Nanobody design against a bacterial PII-like signaling protein

The target, a bacterial PII-like signaling protein: MRVQGKGKLIKIYISESHKYKSKPLHHVIVERAKKEDMAGITVYRGIEGFGMDHHIHSTHILTLSDDLPLVLEIVDAAEKIDHFLCCLDELMKEGLVMIVDDVNIIKYLK

The starting nanobody, numbered sequentially rather than by an antibody scheme: QVQLQESGGGLVQAGGSLRLSCAASGSISDARGVGWYRQAPGKQREFVAISGKEAPTYAGSVKGRFTISRDNAKNTVYLQMNSLEPEDTAVYYCNVVIDVLSYWGQGTQVTVSA

The two are predicted to dock like this:
């Protein structure tokens, strides 16, 4: 069985070094999405990129924990996404959030 | 599908209270969010309150004055509005999210006179 609705997609661009109250920011965001009963969240690790600091971050650095880009992705009903954006305002000090409106969502149910 | 019907709106003087109800035609116990929105004439619809599994969240303009609650046994969502101000005048809409589906009521008018 499947259901279809309209919603939003967000992508959250941060780095591995970003923290919230001394915890990795991406973990905090994932836990917050779970607490808010979001439909789901996926974290992707980039192998190379740069952001506002204009420094290229890459897995090619031999000796240190790389400050690699992370992208967190959420697809959900628009009202859930809009609420979660308010939650992100409490957590994010820097980074980029891309919002895509009018996303068609198909969810398959057992 | 789930149908929502708001009630409890009306005319009230500033400083007064109203309790809005939203009756659902089906179970809302599995809802991933229940909420209230409002739309004043000539303005875009705005968020008022949302409740999920965690503590409710309120818009800054209503925090401390409004309380959202629900009764899953009655499939009903409530909005207790205290200390009403003329700027609270709007049509209030109930919203329920089940899975990825968003359900809306037709709204109930709240008018707060000075």
């Amino acid at each position: 069985m499947r259901v279809q609705g309209k919603g939003k997609l967000i992508k959250i661009y941060i780095s591995e070094s970003h923290k919230y109250k001394s915890k990795p920011l991406h973990h905090v965001i994932v836990e917050r999405a779970k607490k808010e009963d979001m439909a789901g969240i996926t974290v992707y690790r980039g192998i190379e990129g740069f952001g506002m600091d204009h420094h290229i971050h890459s897995t090619h650095i031999l000796t240190l924990s790389d400050d690699l880009p992370l992208v967190l992705e959420i697809v959900d009903a628009a009202e859930k996404i809009d609420h979660f954006l308010c939650c992100l305002d409490e957590l994010m000090k820097e980074g980029l959030v891309m919002i895509v409106d009018d996303v068609n969502i198909i969810k398959y149910l057992k | 599908q789930v149908q929502l019907q708001e009630s409890g709106g009306g005319l009230v003087q500033a400083g007064g209270s109203l309790r809005l109800s939203c009756a659902a035609s089906g179970s809302i116990s599995d809802a991933r969010g229940v909420g209230w929105y409002r739309q004043a004439p000539g303005k875009q619809r705005e968020f008022v309150a949302i409740s999920g599994k965690e503590a409710p969240t309120y818009a800054g303009s209503v925090k401390g004055r409004f309380t959202i609650s629900r009764d899953n046994a009655k499939n009903t969502v409530y909005l207790q509005m205290n200390s009403l101000e003329p700027e609270d005048t709007a049509v209030y809409y109930c919203n329920v999210v089940i899975d990825v589906l968003s359900y809306w009521g037709q709204g109930t008018q709240v008018t707060v006179s000075a």

All structures and outcomes here were computed, and no affinity was measured.

Round 1 tried I50V+V100I on the starting binder. I50 in CDR2 lay against target H83, and V100 in CDR3 against target I105 and K107. The variant was predicted to bind more tightly and became the running best. Both new residues kept the same partners. The larger isoleucine may have better covered the nonpolar surface at target I105, but either swap could have been responsible.

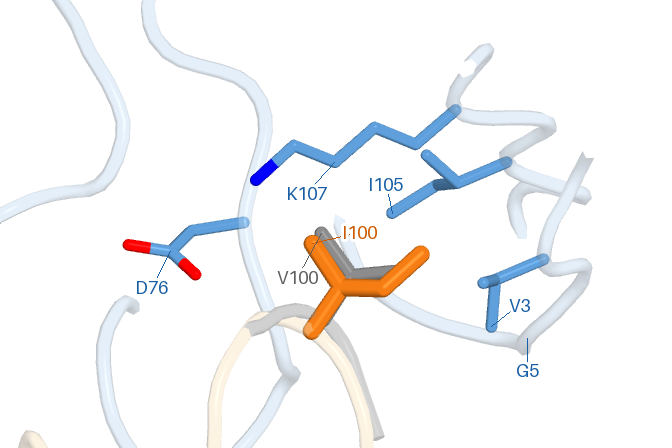
V100I near target I105 and K107, with the old side chain gray, the new one orange and target residues blue. Dashes in these pictures mark polar contacts in a single prediction; the description keeps to bonds found in a majority of the models.

Round 2 tested R32K+G33S+I100L. In CDR1, binder R32 formed a salt bridge with target D76, hydrogen-bonded to the D37 backbone, and touched A39 and K80, with a backbone hydrogen bond to the latter. Binder G33 had no steady partner, and I100 met target I105 and K107. Predicted affinity fell sharply, and the binder could not be placed reliably. Lysine keeps the charge but lacks arginine's broad hydrogen-bonding group, one possible cause among the three swaps.

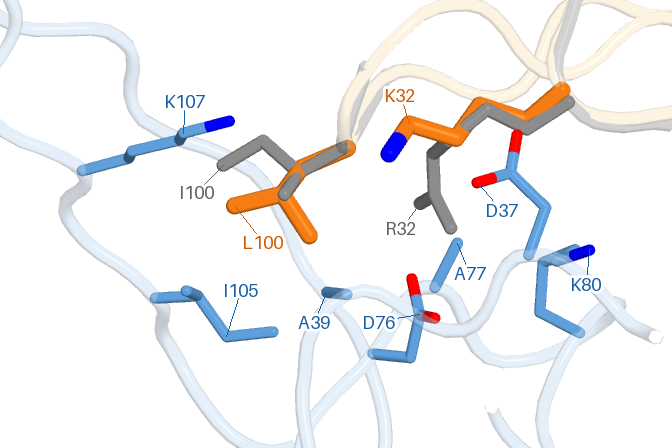
R32K and I100L with target D37, D76, K80, I105 and K107.

Round 3 made D99G+S102N in CDR3, where D99 had a salt bridge to target K107 and S102 a hydrogen bond to target E79. The design ranked far worse than the running best. No dependable binding arrangement emerged. Glycine cannot form the salt bridge, and asparagine may have been too long to reproduce serine's bond.

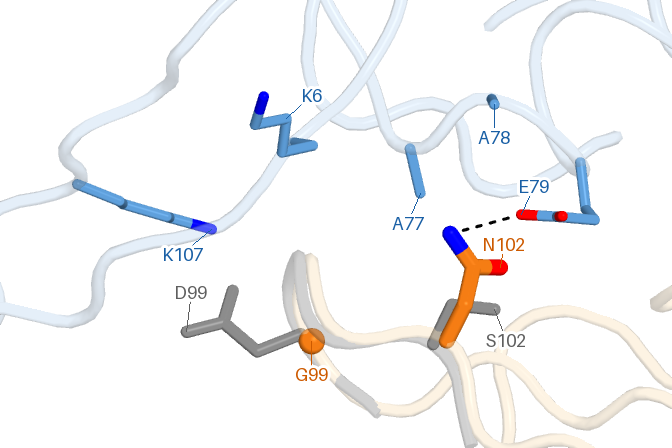
D99G and S102N with target E79 and K107.

Round 4 combined R32N+L101F+S102R. Binder R32 had engaged target D37 and D76, L101 in CDR3 had grazed target Q4 and G5, and S102 had bonded to target E79. The calculation strongly disfavored the variant and left its position uncertain. Asparagine lacks arginine's reach and charge, while an arginine at 102 may have been too bulky despite the acid nearby.

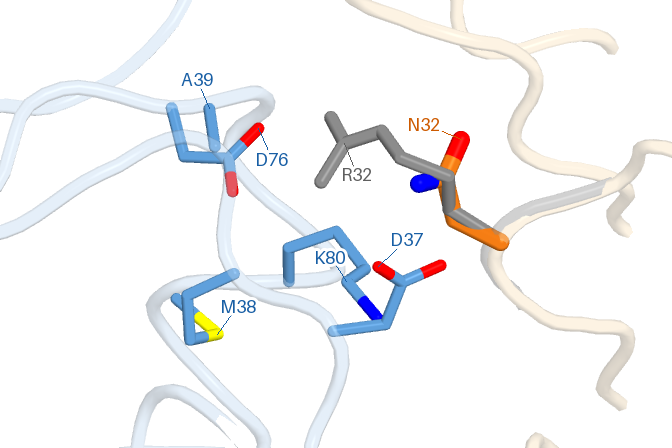
R32N laid onto the earlier design's pose, with target D37, D76 and K80.

Round 5 introduced G33P+S102G, replacing a glycine with no lasting target contact and the serine bonded to target E79. Binding was predicted to be much weaker, with no trustworthy pose. Losing the hydroxyl could explain this, as could proline constraining the CDR1 backbone.

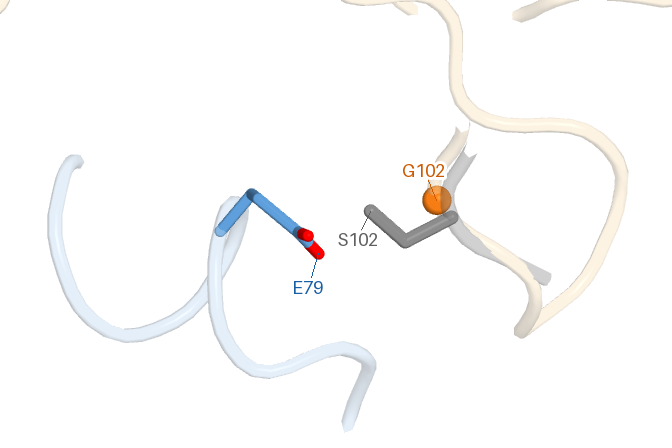
S102G beside target E79.

In round 6 the swaps were R32G+V97R. Binder R32 had bridged to target D76, and V97 in CDR3 had rested against target A77 and K80. The pair ranked far worse, and the modelled complex was unreliable. Glycine removed the bonding side chain, and the new arginine probably brought bulk and positive charge too close to target K80.

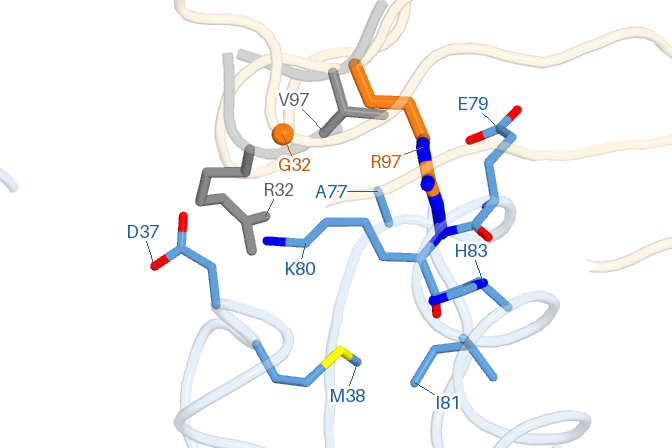
R32G and V97R with target D37, A77, E79 and K80.

Round 7 applied N95Y+V97S in CDR3. N95 had touched target E79, and V97 target A77 and K80. Predicted affinity dropped steeply, and no new contacts could be assigned. Tyrosine may have crowded target E79, or serine may have given up useful nonpolar contact.

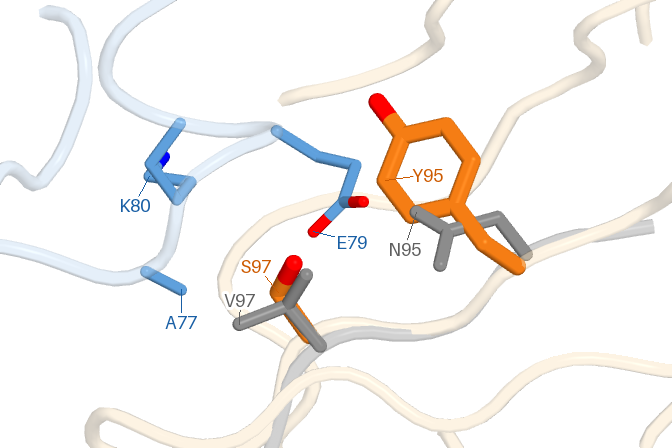
N95Y and V97S with target A77, E79 and K80.

Round 8 tried R32N+K53N+S102R. Binder R32 and the CDR2 residue K53 had formed salt bridges with target D76 and D37 respectively, and S102 had bonded to target E79. This design was predicted to bind far more weakly and found no convincing placement. Removing two positive charges facing target acids was a plausible cause, though the change at 102 could also have mattered.

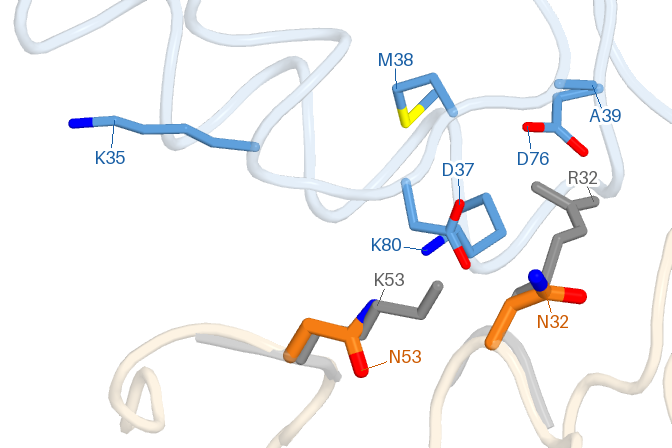
R32N and K53N laid onto the earlier design's pose, with target K35, D37 and D76.

Round 9 brought R32S+D99Y+L101F. The first two positions had paired with target D76 and K107, while L101 only brushed target Q4 and G5. The result ranked far below the running best, its binding geometry unresolved. Neither salt bridge could survive these swaps, and serine was probably too short to replace arginine's hydrogen bonding.

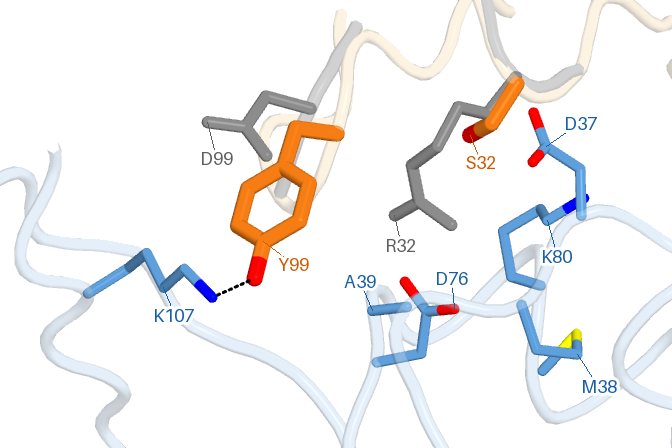
R32S and D99Y with target D37, D76 and K107.

Round 10 tested E54L+D99F+L101G. E54 in CDR2 had lain against target K35, D99 had paired with target K107, and L101 had skimmed target Q4 and G5. Predicted affinity was about unchanged, and the swaps were not kept. L54 now touched target E36, F99 met target L109, and G101 had no steady partner. The salt bridge at 99 thus looked dispensable, although the new contacts may have offset its loss.

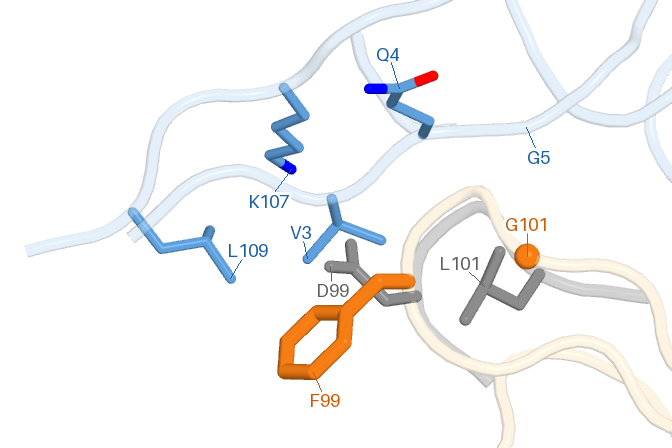
D99F and L101G with target Q4, G5, K107 and L109.

Round 11 paired R32S+I100A, at the residues facing target D37 and D76 and target I105 and K107, respectively. The calculation heavily disfavored it and gave no reliable complex. Shortening both side chains likely removed polar bonds at one site and nonpolar contact at the other.

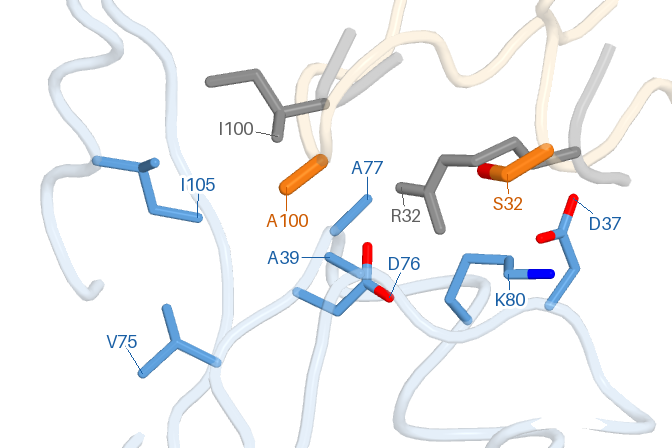
R32S and I100A with target D37, D76 and I105.

Round 12 made R32S+G33A+E54K. Binder R32 had bonded to target D37 and D76, G33 had no regular partner, and E54 had touched target K35. Predicted binding was far weaker, and the pose was uncertain. A lysine near target K35 may have been repelled, but the recurring suspect was the loss of binder R32, though it was never swapped alone.

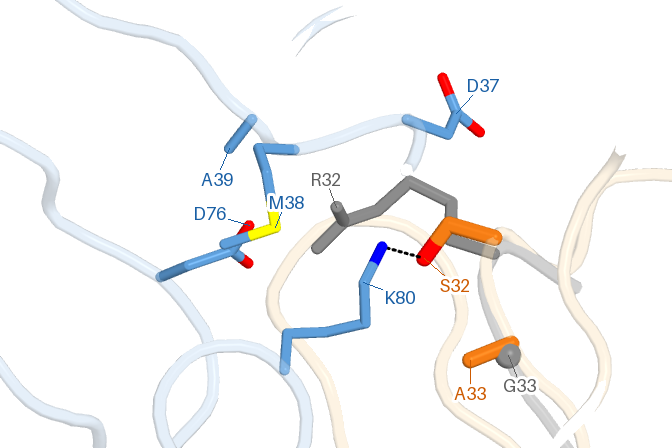
R32S and G33A with target D37, A39, D76 and K80.

Round 13 combined V50I+E54A+D99G, whose old residues had contacted target H83, K35 and K107 in turn. It ranked about level with the running best, which stayed in place. I50 and A54 kept those partners, while G99 made no steady contact. Since D99G was tolerated here, S102N became the likelier cause of the fall in round 3.

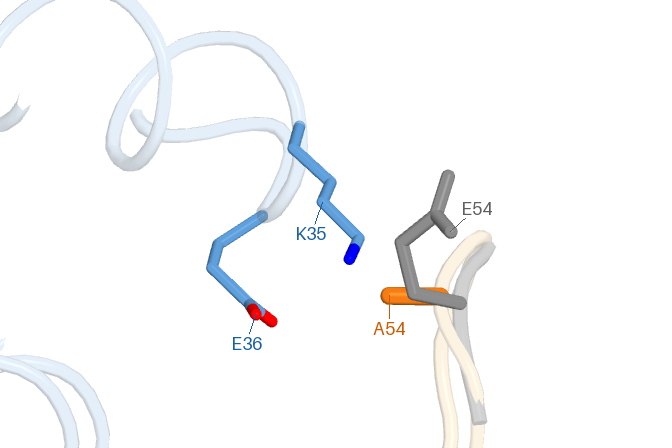
E54A beside target K35 and E36.

Round 14 tried I100M+S102H. I100 had sat against target I105 and K107, and S102 had bonded to target E79. Predicted affinity fell a long way, with no credible placement. Every replacement of S102, larger or smaller, had accompanied such a fall, suggesting that a small hydroxyl suited this spot, although other swaps were always present.

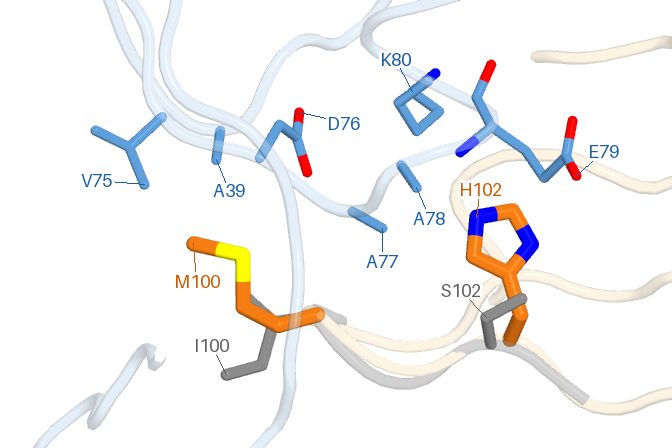
I100M and S102H with target D76, A77 and E79.

Round 15 tested E54A+L101V. E54 had contacted target K35, and L101 had lightly touched target Q4 and G5. The calculation favored the pair, and both swaps entered the running best. A54 still met target K35, and V101 just reached target V3 and Q4. These similar contacts did not explain the gain, and neither swap was isolated.

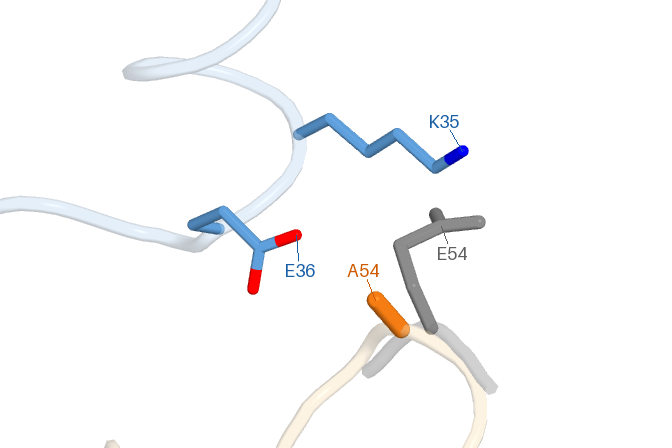
E54A with target K35 and E36.

Round 16 applied V50I+A55S+P56I in CDR2. V50 had touched target H83, while A55 and P56 had no stable target contacts. The variant ranked better and became the running best. S55 hydrogen-bonded to the target's own R32, E36 and H83, with backbone bonds to the latter two as well. I50 reached target D82 alongside H83, and I56 grazed H83. In the binder framework, Y37 gained contact with target E79 and a hydrogen bond to D82, and F47 met target C86, while in CDR1 binder R32 lost touch with target A39. The small hydroxyl at 55 plausibly tied CDR2 to these polar helix residues, but the gain belonged to the three swaps together.

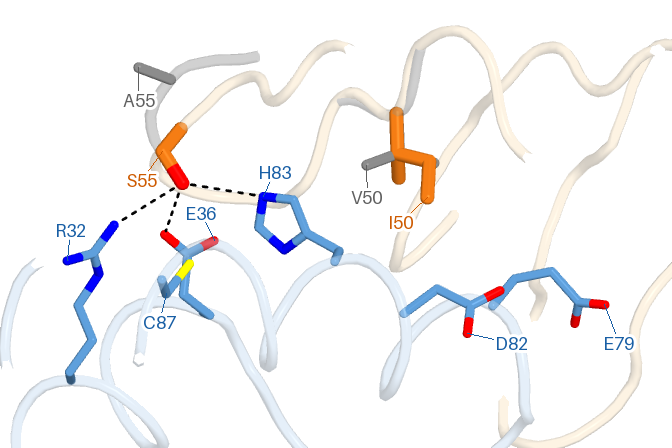
A55S and V50I with target R32, E36, D82 and H83, the old binder laid onto the new pose.

Round 17 made K53L+A54S. In the running best, K53 lay against target E36 and D37, A54 lay against target K35, and each had a backbone hydrogen bond to target E36. The variant was predicted to bind much more weakly. L53 retained only target D37, and S54 scarcely reached target K35. The backbone bonds from binder positions 53 to 55 to target E36 vanished, as did the contacts of binder Y37 and I50 with target D82. Binder R32 regained target A39, and binder T57 bonded to target H83. Placing leucine beside two acids, or enlarging residue 54, probably unseated the loop.

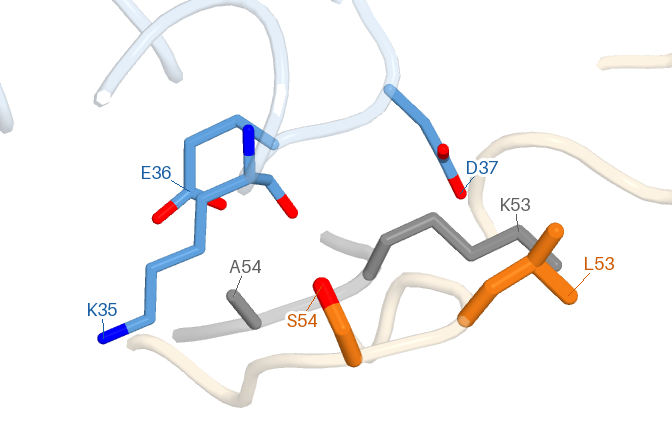
K53L and A54S with target K35, E36 and D37.

Round 18 tried I50P+D99E. I50 had touched target D82 and H83, and D99 had paired with target K107. Predicted affinity held about steady, so the running best was unchanged. P50 kept only target H83, to which binder G52 gained a backbone hydrogen bond. E99 preserved the salt bridge and reached target L109. The gains and losses may have cancelled.

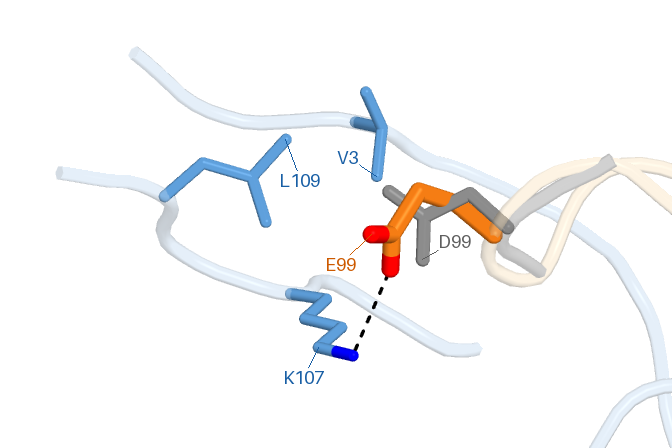
D99E with target V3, K107 and L109.

The overall best came from round 16 and ranked far better than the start, with a confidently predicted interface. It carried E54A+A55S+P56I+V100I+L101V, position 50 having returned to isoleucine.

Its sequence: QVQLQESGGGLVQAGGSLRLSCAASGSISDARGVGWYRQAPGKQREFVAISGKASITYAGSVKGRFTISRDNAKNTVYLQMNSLEPEDTAVYYCNVVIDIVSYWGQGTQVTVSA

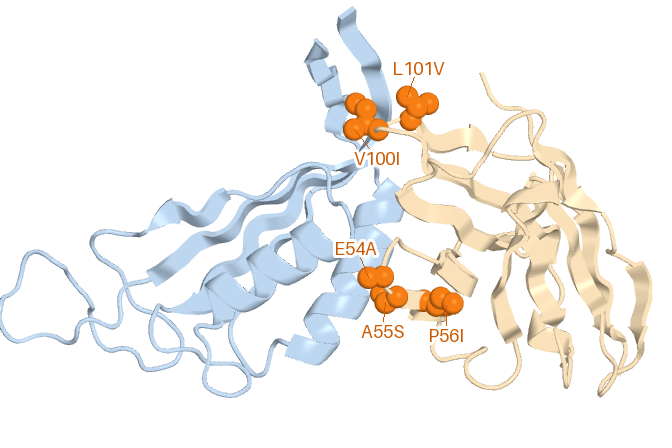
The whole final complex, with the target pale blue, the binder pale orange and side chains that differ from the start as orange spheres.

The predictions favored a binder with arginine at 32 for target D37 and D76, serine at 102 for target E79, and compact residues at 95 and 97, here asparagine and valine, against target A77, E79 and K80. They also favored a branched nonpolar side chain at 100 for target I105 and K107. In CDR2, the preferred combination was lysine at 53, alanine at 54 and serine at 55, bonded around target E36 and H83, with a nonpolar residue at 50 and support from framework Y37 and F47. Binder positions 50, 99 and 101 tolerated several side chains. As the swaps always came in groups, these preferences remained inferences, but the calculations argued against replacing binder R32 or S102, against adding bulk or polarity at 95 and 97, and against disturbing the CDR2 backbone bonds to target E36.